# Mutations in a minibinder designed against peroxiredoxin

An arginine on a surface loop marked the middle of the binding site on the target, a peroxide-reducing enzyme called peroxiredoxin. The starting design, an 89-residue minibinder, surrounded it with polar and aromatic side chains. All structures and changes in binding described here were computed, and none was checked by experiment.

Target sequence: MKHEPVSQQPQLGESFPDLTVQTSHGELSLPDEYENEWFVLFSHPGDFTPVCTTEFVAFQQRYDEFSDLGVNLIGLSVDRVHSHIKWIEWIEEELDEQIEFPIIADDTASVARRLGMIHPKMGTSTVRTVYVVDPNGDIRLQLQYPMEVGRNIDEILRSIRALQTTDEENVAAPANWPNNDNFGDRVLLAPPSDMNTAKQRKSDAESDEYEYRDWWFCLKDRE

Starting binder sequence: SEVVKEAAERVVNEFNDDGIVHNQAMSAWAYVELEADEDLSDDELVELFFNVPSEYVREFYTGENGEYLEEEYGMTVDELVEEIRELKQ

Folding the sequences together gives this model.
């Protein structure tokens, strides 16, 4: 029997918890449904509310970009599945968008509590949480937004592209990557973890393998 | 139907600052829209609507959620259900 941390929501680097959930698209098991793929799980305070509606439309408008990156979208609220169905119908009729991704009906808030999505000082419904989960089922990014500010879909996509690039090339991404004001779309070598590696960095830079600024600050072009 | 949508609006407006009551009222409205028998009168539809949110509120405010309701809002689940039901005309 596993002992879970008492005071903590799941943290970066931990496995996403095993959940069986009911959705607008039927039952899903997470993370297993999306084994070997990425998924973005995002909560919203409630169906039939203005900011949430704009967010669902915005996610759907970028649905193909997420799909091209191998990323599945999943919504969540404490609304029941009937609400999700009628809300999706309203969005299609009034705003001409067909919401293609499933929405979890977390009608007892058990999933929301497990995932740290209910913040008591913000009220009784979920806040605007995002979990980005990688193909191994590990949590790679979390965002928490308040009721009054809709999330920025461009940033979610940017951060996923960065995570995929850094994973593939075993590098780190600078601030604002791929649009860093000093270094453009270049990437960084991870800092050395021991003295021998630090010394090796200066030697390797003499062979033009990367741009050396110091043993702890090395740049290279994307592959 | 319009009569159930108006009932849901009244519940939402009365409990505007309690987001979970909004979630449960809209869920109940959607349930009635999708599941209610075609032959029900307006009075029967409204009765169904008010019974469904009461059950949803009770289902939500059990265990830890019930303790939260009492600690933060100073009411029991039975008190909340009675306040919702009082909005039925």
């Amino acid at each position: 029997m596993k002992h879970e941390p008492v005071s903590q929501q799941p943290q970066l680097g931990e496995s996403f918890p095993d959940l069986t959930v009911q959705t607008s698209h039927g039952e899903l098991s997470l993370p297993d449904e999306y084994e070997n793929e990425w998924f973005v799980l995002f909560s919203h305070p409630g169906d039939f509310t203005p900011v949430c509606t704009t967010e669902f439309v915005a996610f759907q408008q970028r649905y193909d970009e997420f799909s091209d990156l191998g990323v599945n979208l999943i919504g969540l609220s404490v609304d029941r599945v009937h609400s999700h169905i009628k809300w999706i119908e309203w969005i299609e009729e009034e705003l001409d968008e067909q919401i293609e991704f499933p929405i979890i009906a977390d009608d007892t808030a058990s999933v929301a509590r497990r995932l740290g999505m209910i913040h008591p000082k913000m009220g009784t419904s979920t806040v605007r949480t995002v979990y980005v989960v990688d193909p191994n089922g590990d949590i790679r990014l979390q965002l928490q937004y308040p009721m009054e500010v809709g999330r920025n879909i461009d940033e979610i996509l940017r951060s996923i592209r960065a995570l995929q690039t850094t994973d593939e090339e075993n590098v780190a991404a600078p601030a604002n990557w791929p649009n860093n004001d000093n270094f453009g779309d270049r990437v960084l070598l991870a800092p050395p973890s021991d003295m021998n590696t630090a010394k090796q960095r200066k030697s390797d830079a003499e062979s033009d393998e990367y741009e050396y600024r110091d043993w702890w600050f090395c740049l290279k072009d994307r592959e | 139907s319009e009569v159930v949508k108006e009932a849901a609006e009244r519940v939402v407006n009365e409990f505007n600052d309690d987001g979970i009551v909004h979630n449960q009222a809209m869920s109940a409205w959607a349930y009635v829209e999708l599941e209610a028998d075609e032959d029900l009168s307006d009075d029967e539809l409204v009765e169904l609507f008010f019974n469904v949110p009461s059950e949803y509120v009770r289902e939500f405010y059990t265990g830890e959620n019930g303790e939260y309701l009492e600690e933060e809002y100073g009411m029991t689940v039975d008190e909340l259900v009675e306040e919702i039901r009082e909005l039925k005309q």

Binder helix 2 ran past this arginine, Arg80, from the target's Thr124–Ser125 loop to the helix bearing His82 and Lys86. Binder helix 3 also met Arg80, and helix 4 reached the target's Arg113. Each mutant was built on the current lead, initially the starting design, and compared with it.

## p.Asp18Glu + p.Glu64Arg

Binder Asp18, in a loop, hydrogen-bonded to target Thr124, while Glu64 in helix 4 formed a salt bridge with target Arg113. The double mutant was predicted to bind about as avidly as the current lead and was not retained. Glu18 had no stable contact, and Arg64 lay against Arg113 despite their like charges. Neither original interaction therefore seemed essential, although the mutations could have offset each other.

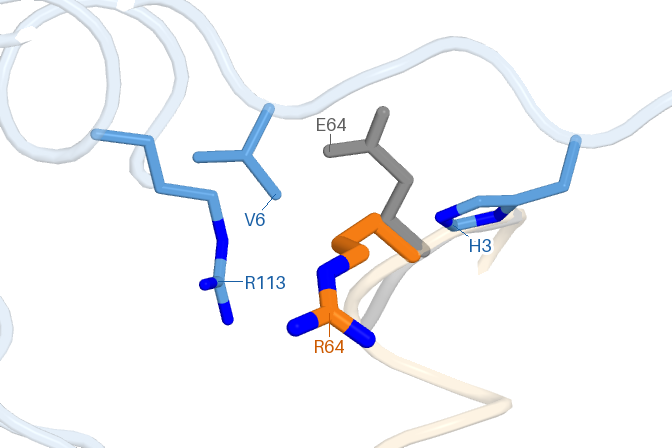
The p.Glu64Arg site, with the old side chain in gray, the new one in orange, and target His3, Val6 and Arg113 in blue. In every panel, a dashed line is a polar contact in that particular model; the discussion ignores those that don't recur across predictions.

## p.Asp18Asn + p.Gly19Pro

Next to binder Asp18 and its bond to target Thr124, Gly19 in helix 2 made a backbone hydrogen bond to target Ser125. Carrying both mutations, the binder was expected to bind better, and it became the current lead. Pro19 rested on Thr124, whereas Asn18 made no lasting contact and binder Ile20 lost interactions with Val78 and Thr124. Proline may have stiffened the start of the helix, but its contribution was not separated from that of Asn18.

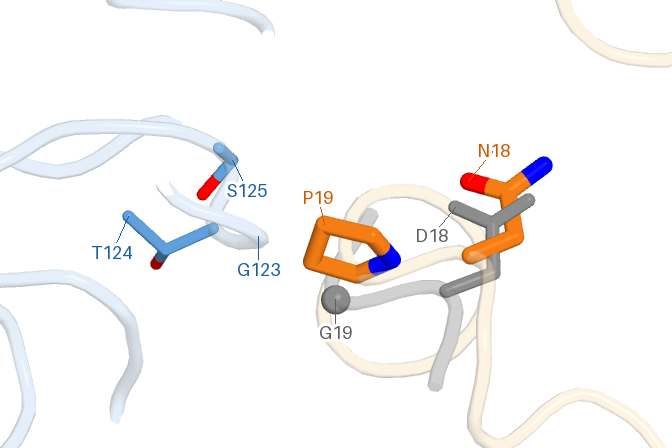
The p.Asp18Asn + p.Gly19Pro sites beside target Gly123, Thr124 and Ser125.

## p.His22Arg

Binder His22, in helix 2, hydrogen-bonded to the backbone of target Asp47 and leaned on Thr49. In the model, arginine here appeared unfavorable to binding, and histidine was kept. Arg22 bonded to the backbone of both Asp47 and Phe48 but no longer packed against Thr49. A compact ring probably fitted this loop better than a long, flexible side chain.

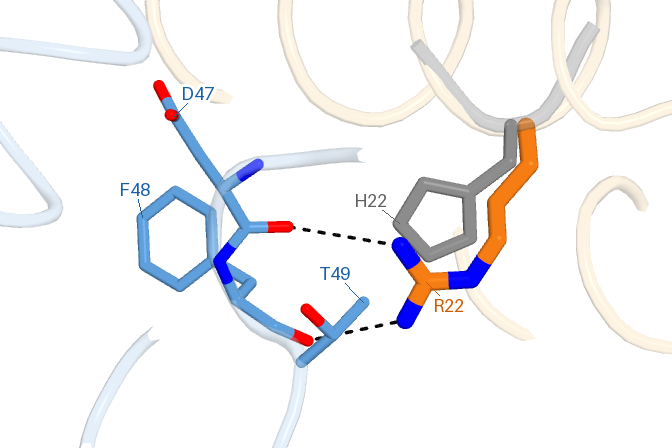
The p.His22Arg site with target Asp47, Phe48 and Thr49.

## p.Ser54Ala

Binder Ser54, in helix 3, had no persistent contact with the target. The alanine variant was predicted to bind far less avidly than the current lead and was discarded. It could not be placed reliably on the target. Interface contacts did not explain this; the serine hydroxyl may have supported the binder's own fold.

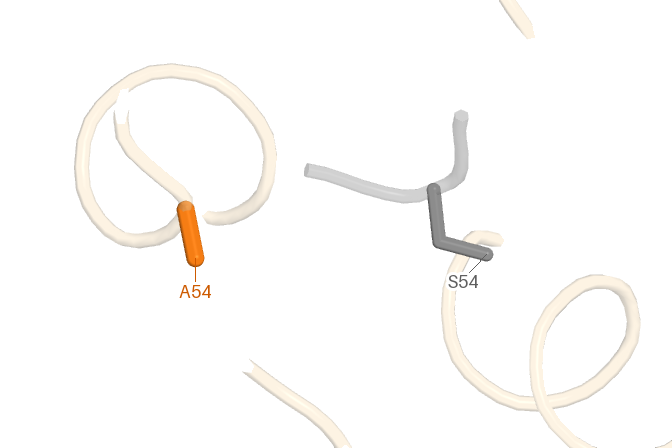
The p.Ser54Ala variant superimposed on the earlier design's pose, with no target residue near enough to draw.

## p.Gln24Leu + p.Tyr56Phe

Both binder residues engaged target Arg80: Gln24 through a hydrogen bond, and Tyr56, in helix 3, through packing and a backbone hydrogen bond. With these mutations, the binder was computed to bind much worse, leaving the lead unchanged. Leu24 lacked a stable partner, and Phe56 retained only the packing. Binder Ile20 gained contact with Thr124, but Pro19 left it, and Asn23 lost its packing on Val78 and its bond to Asp79. Stripping polar groups from around the arginine probably unsettled the neighboring interface too.

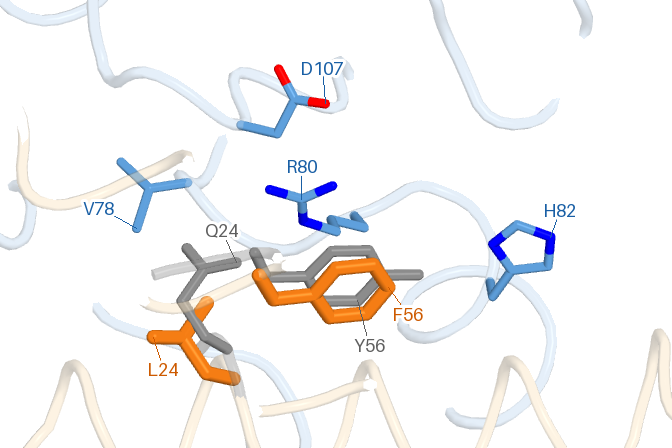
The p.Gln24Leu + p.Tyr56Phe sites with target Val78, Arg80, His82 and Asp107.

## p.Pro53Ala

Binder Pro53, in helix 3, made no sustained contact with the target. Alanine at this position seemed favorable to predicted binding, and the mutant became the current lead. Ala53 also stayed off the interface, so contacts offered no explanation. Alanine suits helices and may have helped helix 3 present its binding residues.

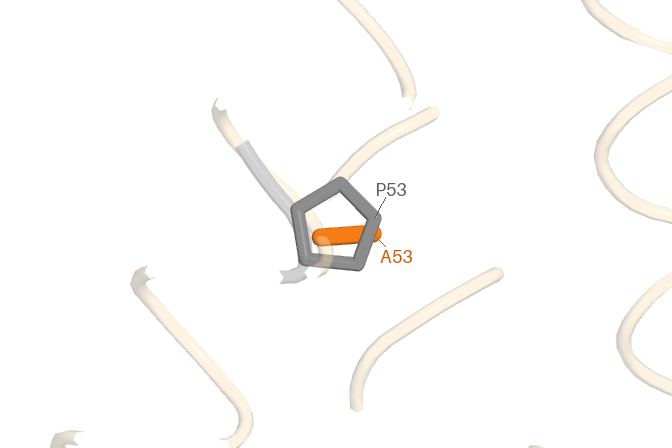
The p.Pro53Ala site, which had no target residue close enough to show.

## p.Asn23His + p.Glu35Val

Binder Asn23 packed against target Val78 and Asp79 and hydrogen-bonded to Asp79, Ser125 and the Pro45 backbone. Farther along helix 2, Glu35 touched and hydrogen-bonded to target His82. Modelling indicated that this variant would bind less avidly than the current lead, and it was set aside. His23 reproduced the asparagine's contacts, but Val35 could only pack on His82. Binder Ile20, His22 and Tyr68 also lost packing on target Ser125, Thr49 and Pro120, respectively. Either the missing His82 bond or the bulkier residue at 23 could have been responsible.

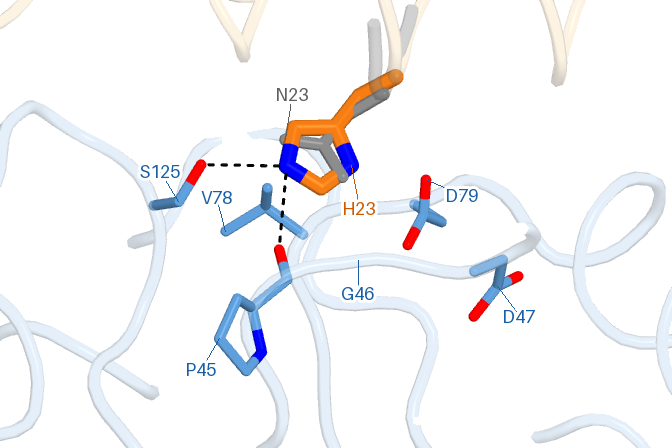
The p.Asn23His site among target Pro45, Val78, Asp79 and Ser125.

## p.His22Leu + p.Met26Asp

Binder His22 contacted target Thr49 and the Asp47 backbone, and Met26, a turn along the helix, lay against target Phe48. Bearing this pair, the binder was expected to bind worse, so neither mutation was adopted. Leu22 made no steady interaction, Asp26 remained against Phe48, and binder Asn23 lost its bond to Ser125. Leucine has no side-chain hydrogen-bond donor, and a carboxylate is a poor partner for a phenyl ring, so both may have contributed.

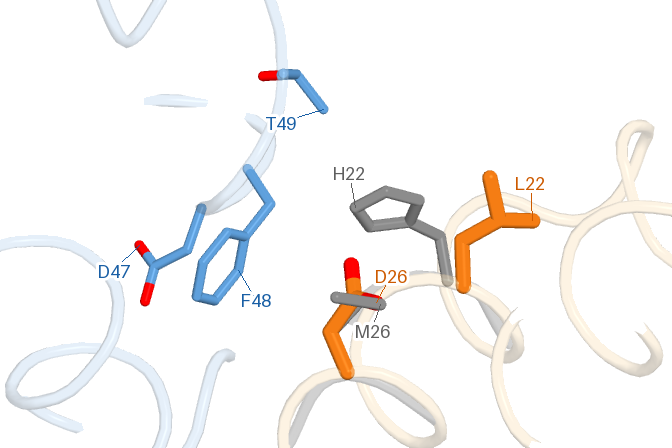
The p.His22Leu + p.Met26Asp sites facing target Asp47, Phe48 and Thr49.

## p.Met26Ile + p.Glu35Pro

Binder Met26 packed against target Phe48, and Glu35 bonded to target His82. Together, the mutations appeared strongly unfavorable to computed binding and were dropped. Ile26 still reached Phe48, but Pro35 had no stable contact, and adjacent Leu34 came away from target Ile85 and Lys86. Proline, which lacks a backbone NH, plausibly distorted this end of helix 2, although an effect of Ile26 could not be excluded.

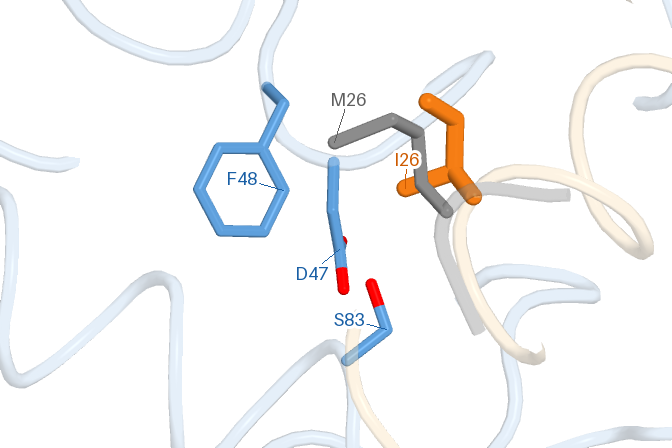
The p.Met26Ile site near target Asp47, Phe48 and Ser83.

## p.Ile20Ser + p.Gly66Ala

Binder Ile20 rested on target Thr124 and Ser125, while Gly66, in helix 4, had no regular target contact. This variant was predicted to bind more avidly and replaced the current lead. Ser20 hydrogen-bonded to the side chains and backbone of both Thr124 and Ser125. Binder Gln24 gained a bond to the Val78 backbone and Glu64 gained packing on Arg113, though Tyr68 left Pro120. A small hydroxyl-bearing residue seemed well matched to the polar loop, but Ala66, still outside the interface, may also have helped by stabilizing its helix.

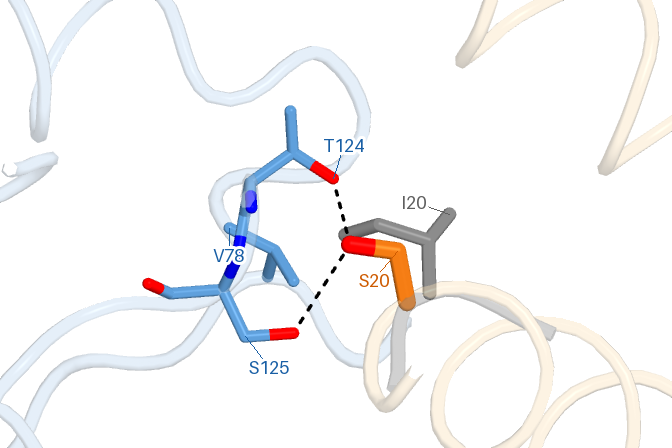
The p.Ile20Ser site with target Val78, Thr124 and Ser125.

## p.Glu64Val

Binder Glu64 now both packed against target Arg113 and formed a salt bridge with it. With valine instead, the binder was computed to bind worse, and glutamate stayed. Val64 preserved only the packing, and binder Ser20 lost its bond to the Thr124 backbone. Because arginine had been tolerated here alongside p.Asp18Glu, the cause may have been valine's short, nonpolar, helix-disfavoring side chain more than the lost negative charge.

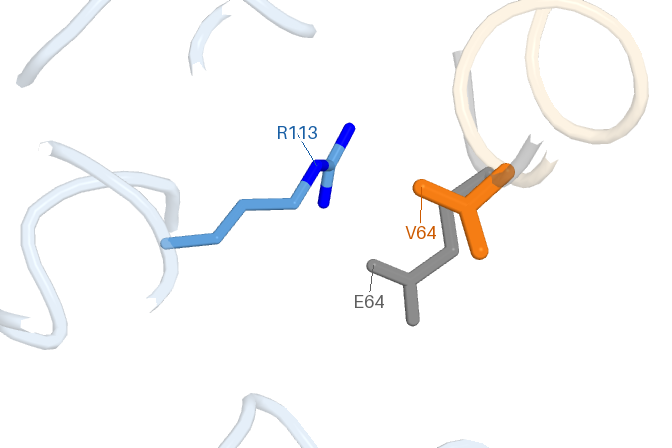
The p.Glu64Val site opposite target Arg113.

## p.Leu34Ala + p.Tyr56Ala

Binder Leu34 nestled against target His82, Ile85 and Lys86, and Tyr56 lay along target Arg80. The paired alanines appeared highly unfavorable to modelled binding and were not kept. Ala34 only grazed His82, Ala56 retained just the backbone bond to Arg80, and binder Glu33 lost contact with Lys86. Loss of buried surface at both sites was the likely cause, with the share of each unresolved.

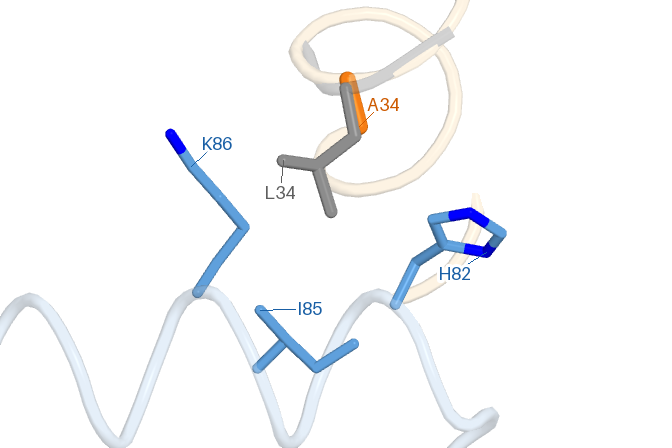
The p.Leu34Ala site with target His82, Ile85 and Lys86.

## p.Ser20Ile + p.Tyr56Glu

Binder Ser20 hydrogen-bonded to target Thr124 and Ser125, while Tyr56 supplied packing and a backbone bond to target Arg80. The variant was expected to bind far less avidly than the current lead, which was retained. No dependable binding arrangement emerged. Since earlier leads had accommodated Ile20, suspicion fell mainly on Glu56, whose charge apparently could not stand in for the tyrosine ring.

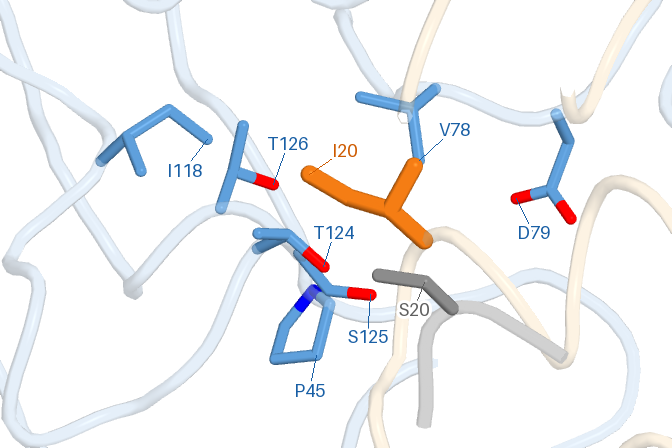
The p.Ser20Ile site, overlaid on the earlier design's pose, near target Val78, Asp79, Thr124 and Ser125.

## p.Met26Leu + p.Phe60Tyr

Binder Met26 touched target Phe48, and Phe60, in helix 3, sat among target Val78, Thr108, Ala109 and Thr124. Carrying both mutations, the binder was predicted to bind worse, and the lead stood. Leu26 kept the Phe48 contact, while Tyr60 exchanged its packing on Thr124 for a hydrogen bond to that residue's backbone. Binder Tyr68 regained Pro120, but Ser20 lost bonds to Ser125 and Glu33 left Lys86. The added hydroxyl may have disturbed the loop held by Ser20, though Leu26 could also have been at fault.

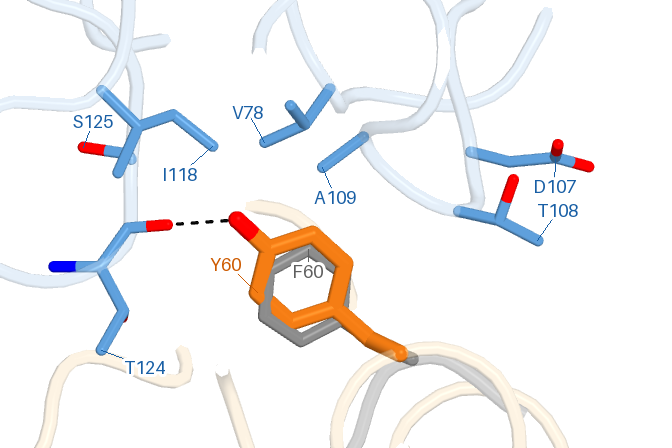
The p.Phe60Tyr site with target Val78, Thr108, Ala109, Thr124 and Ser125.

## p.Tyr56Pro

Binder Tyr56 held target Arg80 through packing and a backbone hydrogen bond. Proline there appeared very unfavorable to predicted binding, and tyrosine was kept. The complex could not be modelled with confidence. Proline removed the aromatic ring and probably also deformed helix 3, so this mutant did not isolate the ring's role.

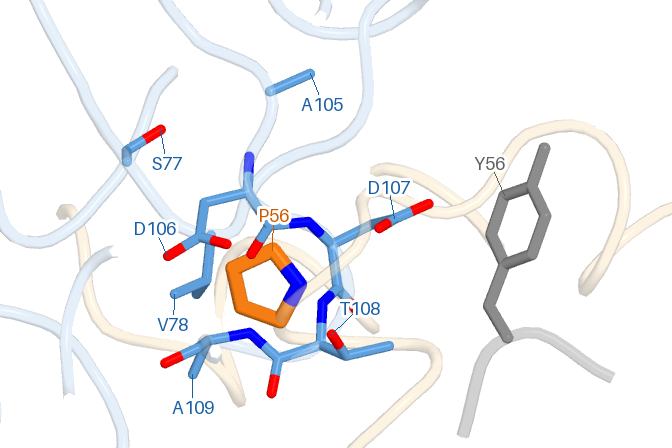
The p.Tyr56Pro variant laid over the earlier design's pose, near target Val78, Asp107, Thr108 and Ala109.

## p.Leu34Ile

Binder Leu34 packed against target His82, Ile85 and Lys86. The isoleucine variant was expected to bind about as well as the current lead and did not displace it. Ile34 kept the same partners, although binder Ser20 lost its bond to the Thr124 backbone. This patch seemed to accept either shape of bulky aliphatic side chain.

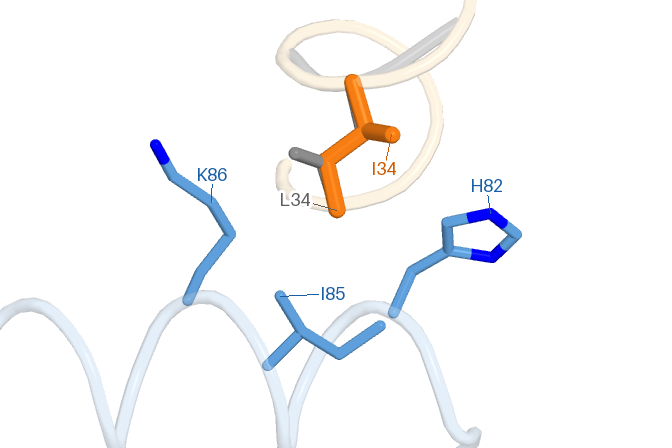
The p.Leu34Ile site against target His82, Ile85 and Lys86.

## Final design and site preferences

The best design carried p.Asp18Asn + p.Gly19Pro + p.Ile20Ser + p.Pro53Ala + p.Gly66Ala. It had a confidently modelled interface and was predicted to bind far better than the starting design.

Final binder sequence: SEVVKEAAERVVNEFNDNPSVHNQAMSAWAYVELEADEDLSDDELVELFFNVASEYVREFYTGENAEYLEEEYGMTVDELVEEIRELKQ

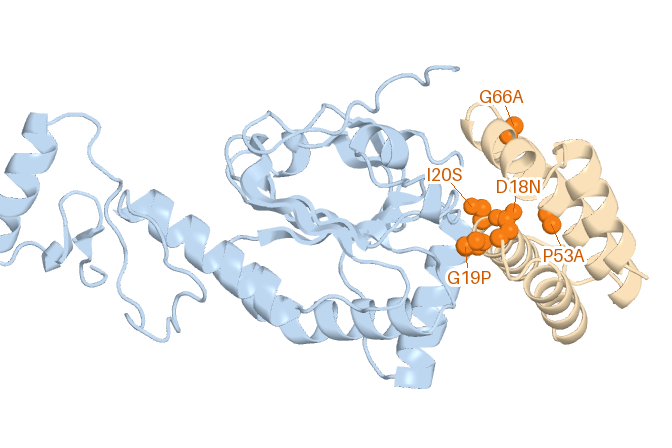
The final complex, with the target in pale blue, the binder in pale orange, and side chains that differ from the start as orange spheres.

The predictions favored surrounding target Arg80 with binder Gln24, Ser27, Tyr56 and Glu59. Every mutant lacking Tyr56 fared far worse, though only proline was tested alone. They also favored a small hydrogen-bonding residue at binder position 20 for the target's Thr124–Ser125 loop, Phe60 beside it, and Asn23 bridging to Asp79. His22 suited the target's Asp47–Thr49 loop, while Met26 and Trp29 covered Phe48. The target's His82 helix was best served by leucine or isoleucine at binder position 34 and a hydrogen-bonding Glu35, and Arg113 apparently by a long polar residue at 64.

Away from the interface, the models preferred Ala53 and Ser54, and the gains included Asn18 with Pro19, and Ala66 with Ser20. They argued against replacing polar contacts with nonpolar side chains, trimming the large packing residues, or placing proline at binder position 35 or 56.